A site that mixes greasy side chains, charged groups and exposed backbone poses a problem of balance: a binder must cover the nonpolar parts while finding partners for any polar groups it takes away from water. Here that site belongs to an ABM domain-containing protein, and the binder is a helical miniprotein of 64 residues. None of these binders has been made or assayed, so all structures and binding effects are predictions.

Target sequence: MLIIAGTLTLEPGRREAFLTAAHDTIAQARQAQGCLDFVLSADPLAADRVYVFERWESPRELLAFRGDGPSEDDMSVVVAGDVARYEIASVGPP

Starting binder: MDERERLRRLIEEMRELALRYREVPEIRRAALRVGMRAERALARIDPGYDPYILWYEVVNGERR

Co-folded model of the target and the binder:
Amino acid sequence: MLIIAGTLTLEPGRREAFLTAAHDTIAQARQAQGCLDFVLSADPLAADRVYVFERWESPRELLAFRGDGPSEDDMSVVVAGDVARYEIASVGPP
Amino acid sequence: MDERERLRRLIEEMRELALRYREVPEIRRAALRVGMRAERALARIDPGYDPYILWYEVVNGERR
């Protein structure tokens, strides 16, 4: 099990359009084999920042989804990121 | 030179442009668009290839 998580910074003024265009990608991901969770959320305080959270059963299923993922134009408005893959050794109560 | 090698070279060139001109948004965006389309094409013929490699390298910078 893996998590893809972090933040993206967008070109000024581009966040609303980016998140709107991402609706189909989010819906597509949530129906993909092995997707346990997928969300892109506006930061409530920082205007050009988006939080990324994805949870996947396996790397293979993640790669299969990425082959059909969002258009290159949507992703090119991101100017900075701090997103990483976390490989989960165990899952327990919070 | 086969199609995989051509695509890998194109991806490498676009990565270098996007990083070199990261302060020039029009060049950075154009390099990312071309490079990511090349990665997606490579992923179609190489199923183990991650088509997000270029994008994460450029947006995360030298963070790894």

At the start, the binder's second helix presents arginines to target Glu11, Glu72 and Asp73, while its third helix meets target Leu8, Met75 and the stretch from Val78 to Val83. Each round makes substitutions in the baseline, the best design so far, and is judged against it.

## Round 1: Position 60

What follows from changing binder Asn60 to Leu, in the third helix?

Result: Computed binding is about the same, and the baseline stays. Asn60 hydrogen-bonds to the backbone of target Asp82 and Val83; leucine cannot, and rests against Gly81 instead. Binder Tyr56 trades target Val83 for a hydrogen bond to Arg66, and binder Arg28 gains a salt bridge with target Glu11. These gains may offset the losses.

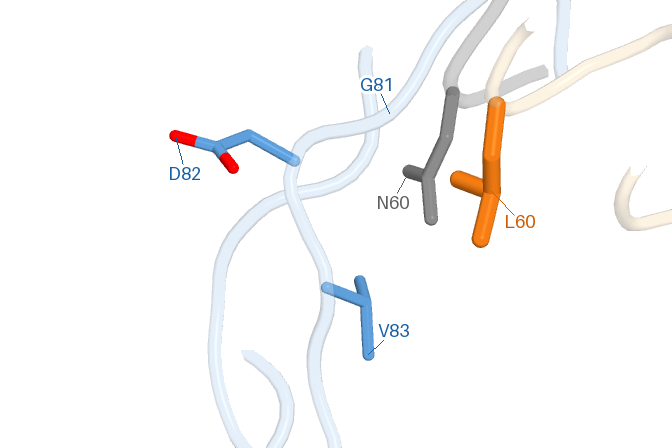
Asn60 to Leu, with the old side chain gray, the new one orange, and target Gly81, Asp82 and Val83 blue. Here and below, any dashes link polar atoms that lie close in one sampled model; only those that persist from model to model count as bonds in the text.

## Round 2: Position 63

How does Arg63 to His, in the binder's tail, affect the design?

Result: The substitution is predicted to be harmless, but is not adopted. Arg63 only grazes target Gly81 and histidine finds no lasting partner, so there seems little to lose. A salt bridge from binder Arg28 to target Glu11 appears again, without evident benefit.

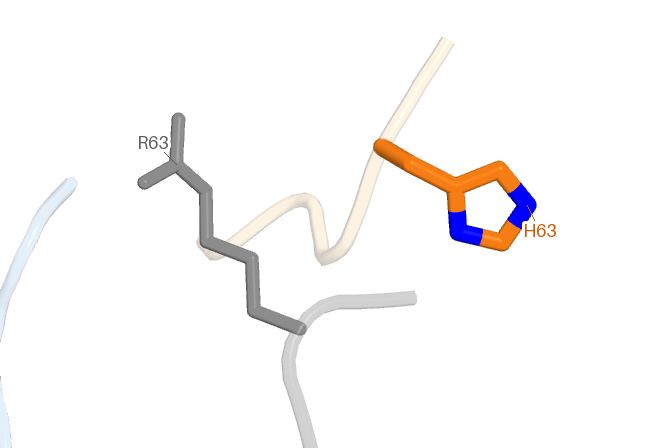
Arg63 to His, with the old binder overlaid on the new pose and no target residue near enough to draw.

## Round 3: Position 28

What is the effect of Arg28 to Lys, in the binder's second helix?

Result: The two designs are comparable by the score, so Arg28 remains. Arginine lies against target Val79 and hydrogen-bonds to its backbone, whereas the shorter lysine keeps the charge but neither contact. A new salt bridge between binder Asp50 and target Arg85 may compensate.

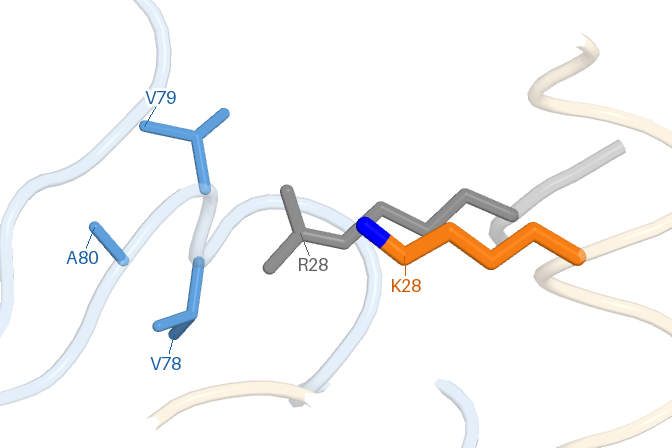
Arg28 to Lys, beside target Val78, Val79 and Ala80.

## Round 4: Position 52

How does the binder fare with Tyr52 to Met, in its third helix?

Result: Computed binding goes up, and Met52 enters the baseline. Tyrosine touches target Arg66 and Met75, while methionine here retains only Arg66. A flexible chain may fit more comfortably than a rigid ring, but the contacts alone do not explain the gain.

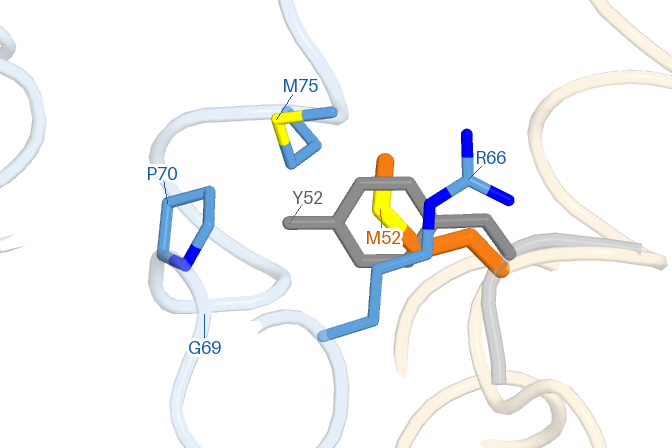
Tyr52 to Met, with target Arg66, Gly69, Pro70 and Met75.

## Round 5: Position 52 again

What happens on changing binder Met52 to Gly?

Result: This is computed to be unfavorable, and methionine is kept. Met52 leans on target Arg66, which glycine scarcely reaches. The lost packing probably matters, and glycine may also loosen the helix. Of the three residues tried, the slender nonpolar side chain does best.

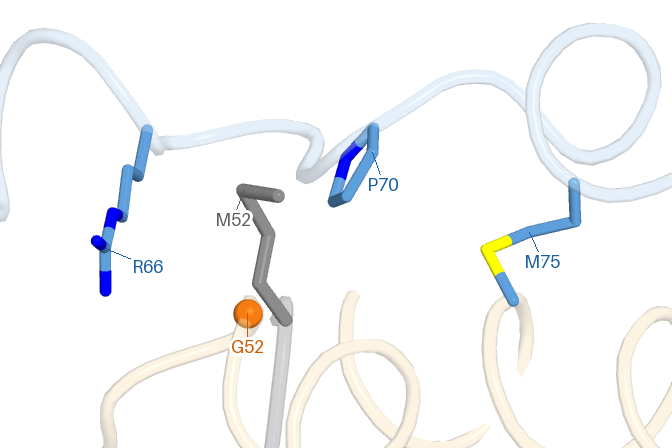
Met52 to Gly, near target Arg66, Pro70 and Met75.

## Round 6: Positions 36 and 56

What comes of pairing Met36 to Glu, in the binder's second helix, with Tyr56 to Val, in its third?

Result: The pair is predicted to be very harmful and is discarded. In the baseline, Met36 contacts target Glu72 and Met75, and Tyr56 covers target Val83. The variant cannot be placed reliably, so its contacts are unknown. Glutamate might repel Glu72 and valine might fall short of Val83, but neither substitution can be blamed alone.

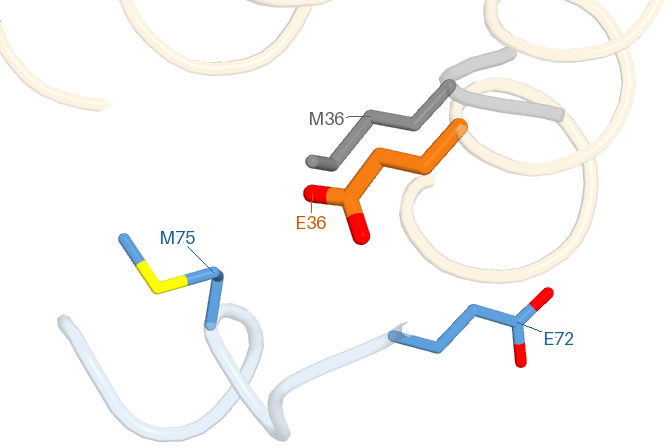
Met36 to Glu, with target Glu72 and Met75.

## Round 7: Positions 29 and 40

How do Arg29 to Lys and Arg40 to Glu, both in the binder's second helix, act together?

Result: Computed binding hardly moves, and both arginines stay. Lys29 preserves the salt bridge with target Glu11 and the contact with Ser76. Glu40 gives up a salt bridge with target Glu72 and a hydrogen bond to the Pro70 backbone. Binder Arg33 also loses target Asp73, and binder Met36 and Arg37 no longer lie against Glu72. This suggests that these contacts along the acidic patch add little overall, perhaps because water competes for them.

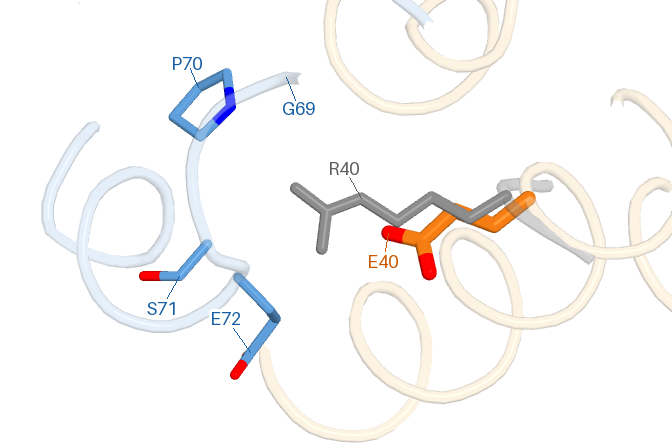
Arg40 to Glu, beside target Gly69, Pro70, Ser71 and Glu72.

## Round 8: Position 60 again

What does Asn60 to Leu do now that the binder carries Met52?

Result: The variant is inferior by the score, so Asn60 is retained. Leucine touches target Gly81 and Val83 but forfeits the hydrogen bonds to the Asp82 and Val83 backbone. Binder Tyr56 again swaps target Val83 for Arg66. This time binder Val59 also loses its packing against Gly81, and binder Arg29 approaches the like charge of target Arg14. Those extra costs may explain the difference from round 1.

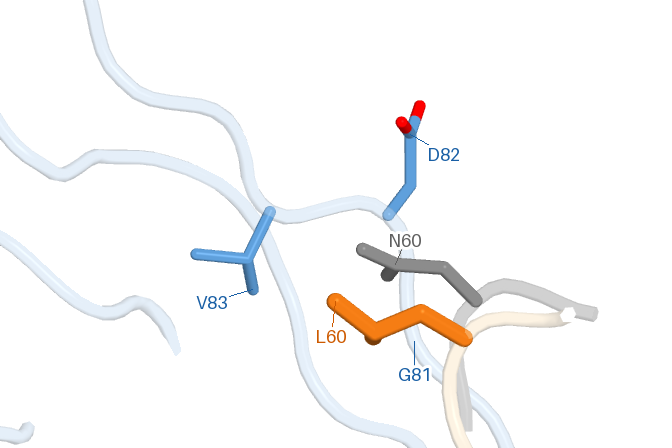
Asn60 to Leu, shown with target Gly81, Asp82 and Val83.

## Round 9: Position 59

What is the consequence of Val59 to Ile, in the binder's third helix?

Result: It is computed to be neutral, leaving the baseline unchanged. Both residues nestle against target Val78, Ala80 and Gly81 and make a main-chain hydrogen bond with Gly81. The extra carbon apparently fits but reaches nothing new.

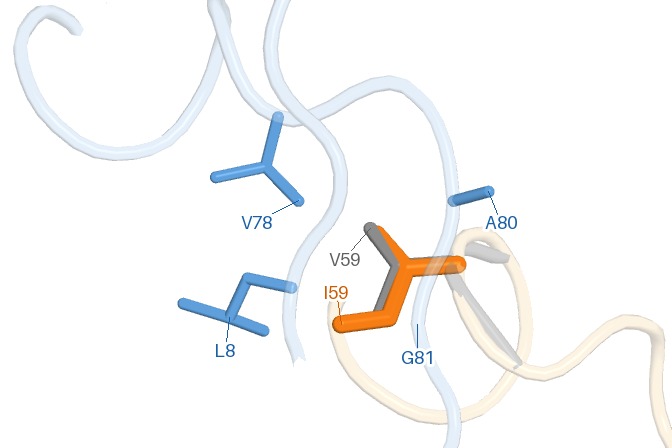
Val59 to Ile, among target Leu8, Val78, Ala80 and Gly81.

## Round 10: Position 25

How does Pro25 to Leu, early in the binder's second helix, turn out?

Result: The substitution is predicted to be helpful and is carried forward. Proline has no persistent target contact, and leucine only brushes target Val79. Nearby, however, binder Arg28 gains hydrogen bonds to the backbone of target Val78 and Val79, as binder Arg29 does to that of Ser76. Some contacts lapse, including the hydrogen bond from binder Trp55 to the target Met75 backbone. The benefit may be indirect, with removal of proline's rigid ring letting this end of the helix settle differently.

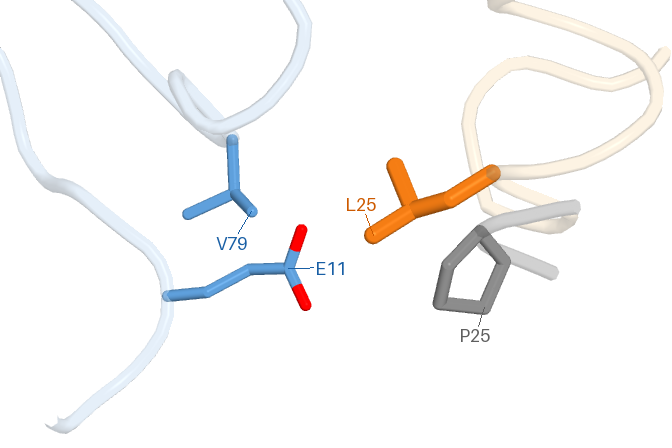
Pro25 to Leu, with target Glu11 and Val79.

## Round 11: Position 55

What does Trp55 to Glu do in the binder's third helix?

Result: Computed binding goes down sharply, and Trp55 stays. Its broad indole spans target Leu8, Met75 and Val78, whereas glutamate reaches only Met75. Binder Arg29, Met36 and Met52 lose contacts too. The likely cost is uncovering a hydrophobic patch while placing a water-loving carboxylate against it.

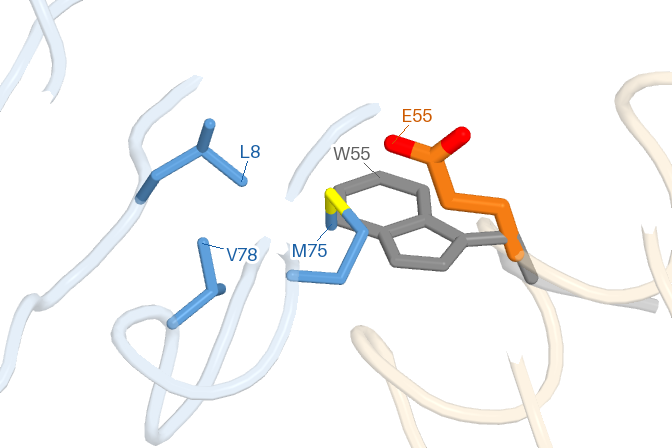
Trp55 to Glu, facing target Leu8, Met75 and Val78.

## Round 12: Positions 28 and 56

What if the binder takes both Arg28 to Phe, in the second helix, and Tyr56 to Trp, in the third?

Result: The design is far inferior by the score and is set aside. Baseline Arg28 hydrogen-bonds to the backbone of target Val78 and Val79, and Tyr56 sits on target Val83. No trustworthy arrangement emerges for the new complex. Phenylalanine cannot donate those bonds, though lysine's loss of contact is tolerated in round 3. Either new ring might crowd the interface, but their effects cannot be separated.

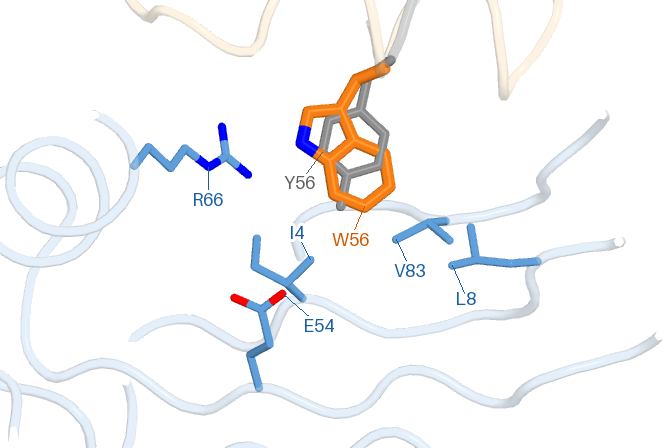
Tyr56 to Trp, with target Ile4, Leu8, Glu54, Arg66 and Val83.

## Round 13: Positions 36 and 37

What is the joint effect of Met36 to Val and Arg37 to Glu, neighbors in the binder's second helix?

Result: The pair is computed to be favorable, and both join the baseline. Met36 touches target Glu72, while Val36 meets the nonpolar Pro70 and Met75. Arg37 only skims Glu72, and Glu37 has no regular partner. Binder Arg33 loses its salt bridge with target Asp73 but settles against Met75, and binder Arg40 gains packing and a backbone hydrogen bond at target Asp68. Better hydrophobic matching is plausible, although the charge reversal could also contribute.

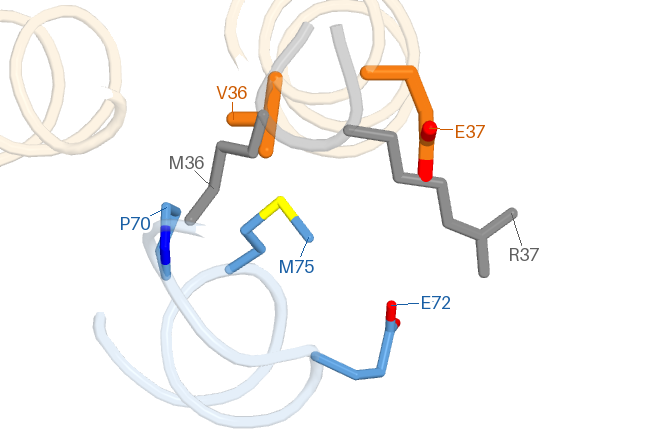
Met36 to Val and Arg37 to Glu, near target Pro70, Glu72 and Met75.

## Round 14: Positions 25 and 49

How does the binder respond to Leu25 to Phe, in the second helix, with Tyr49 to Leu, in the loop after it?

Result: Computed binding goes down steeply, and neither is kept. Leu25 rests on target Val79, and phenylalanine adds contact with Glu11. Position 49 is at the fringe of target Leu63 either way. Farther along, binder Arg33 loses its salt bridge with target Glu72 and its contact with Met75, while binder Val36 exchanges Pro70 for Glu72. The helix may have shifted, and either substitution could be responsible.

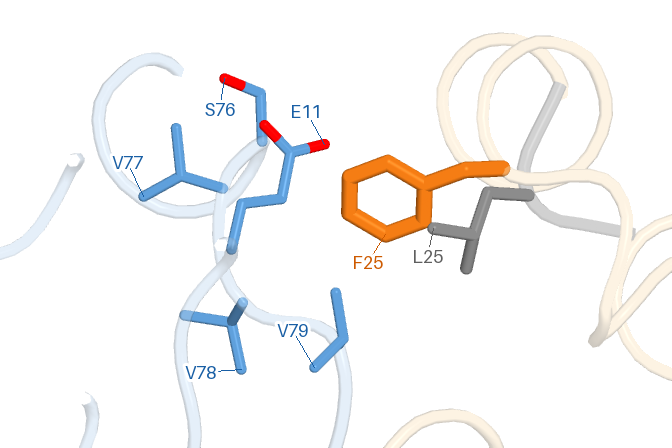
Leu25 to Phe, with target Glu11 and Ser76 through Val79.

## Round 15: Positions 51 and 60

What follows from Pro51 to Phe, in the loop before the binder's third helix, plus Asn60 to Arg, within that helix?

Result: The combination is computed to be strongly unfavorable, so the baseline holds. Pro51 fits against target Asp68 and Gly69, and Asn60 bonds to the backbone of target Asp82 and Val83. The variant's placement is too uncertain to assign contacts. Larger residues may disrupt these close approaches, though the share of each is unknown.

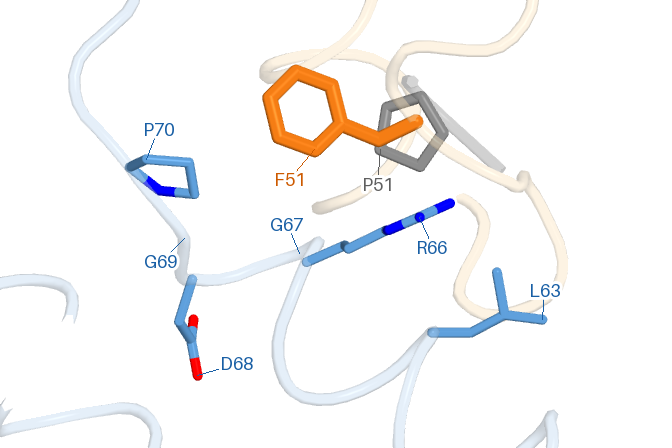
Pro51 to Phe, beside target Leu63 and Arg66 through Pro70.

## Round 16: Position 64

What does Arg64 to Ile do at the binder's C terminus?

Result: It is predicted to be harmful, and Arg64 remains. Neither residue engages the target consistently, so the contacts offer no explanation. An exposed tail may simply suit a charged residue better.

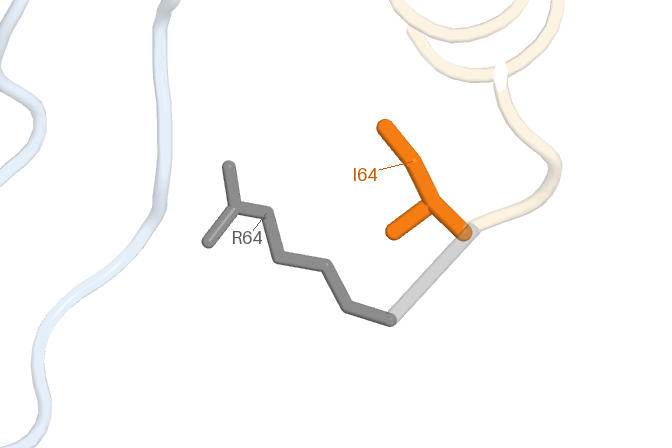
Arg64 to Ile, with the old binder superimposed on the new pose and no target residue within drawing range.

## What the predictions favor

The best design comes from round 13 and carries Pro25 to Leu, Met36 to Val, Arg37 to Glu and Tyr52 to Met. It is far superior to the start by the score, and its interface is modelled with confidence.

Final binder: MDERERLRRLIEEMRELALRYREVLEIRRAALRVGVEAERALARIDPGYDPMILWYEVVNGERR

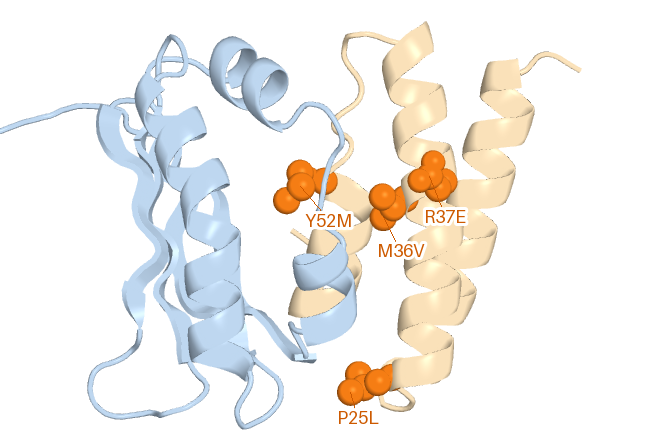
The whole final complex, with the target pale blue, the binder pale orange, and side chains that differ from the start as orange spheres.

The predictions favor a hydrophobic center, with the large ring of binder Trp55 over target Leu8, Met75 and Val78. Around it they prefer flexible Met52 against target Arg66, Gly69 and Pro70, valine or isoleucine at 59 beside target Val78, Ala80 and Gly81, and leucine over proline at 25 near target Val79. Compact Val36 against target Pro70 and Met75 is supported only in company with Glu37.

At the edges, the favored design offers hydrogen bonds to the target's backbone through Arg28, Arg29, Arg40 and Asn60, although those arginines tolerate some replacements in earlier baselines. The predictions argue against glutamate at binder position 55, glycine at 52 and isoleucine at 64, and show no benefit from leucine at 60. They also disfavor Glu36 with Val56, and each tested pair that introduces a phenylalanine, so added bulk around the hydrophobic center calls for caution.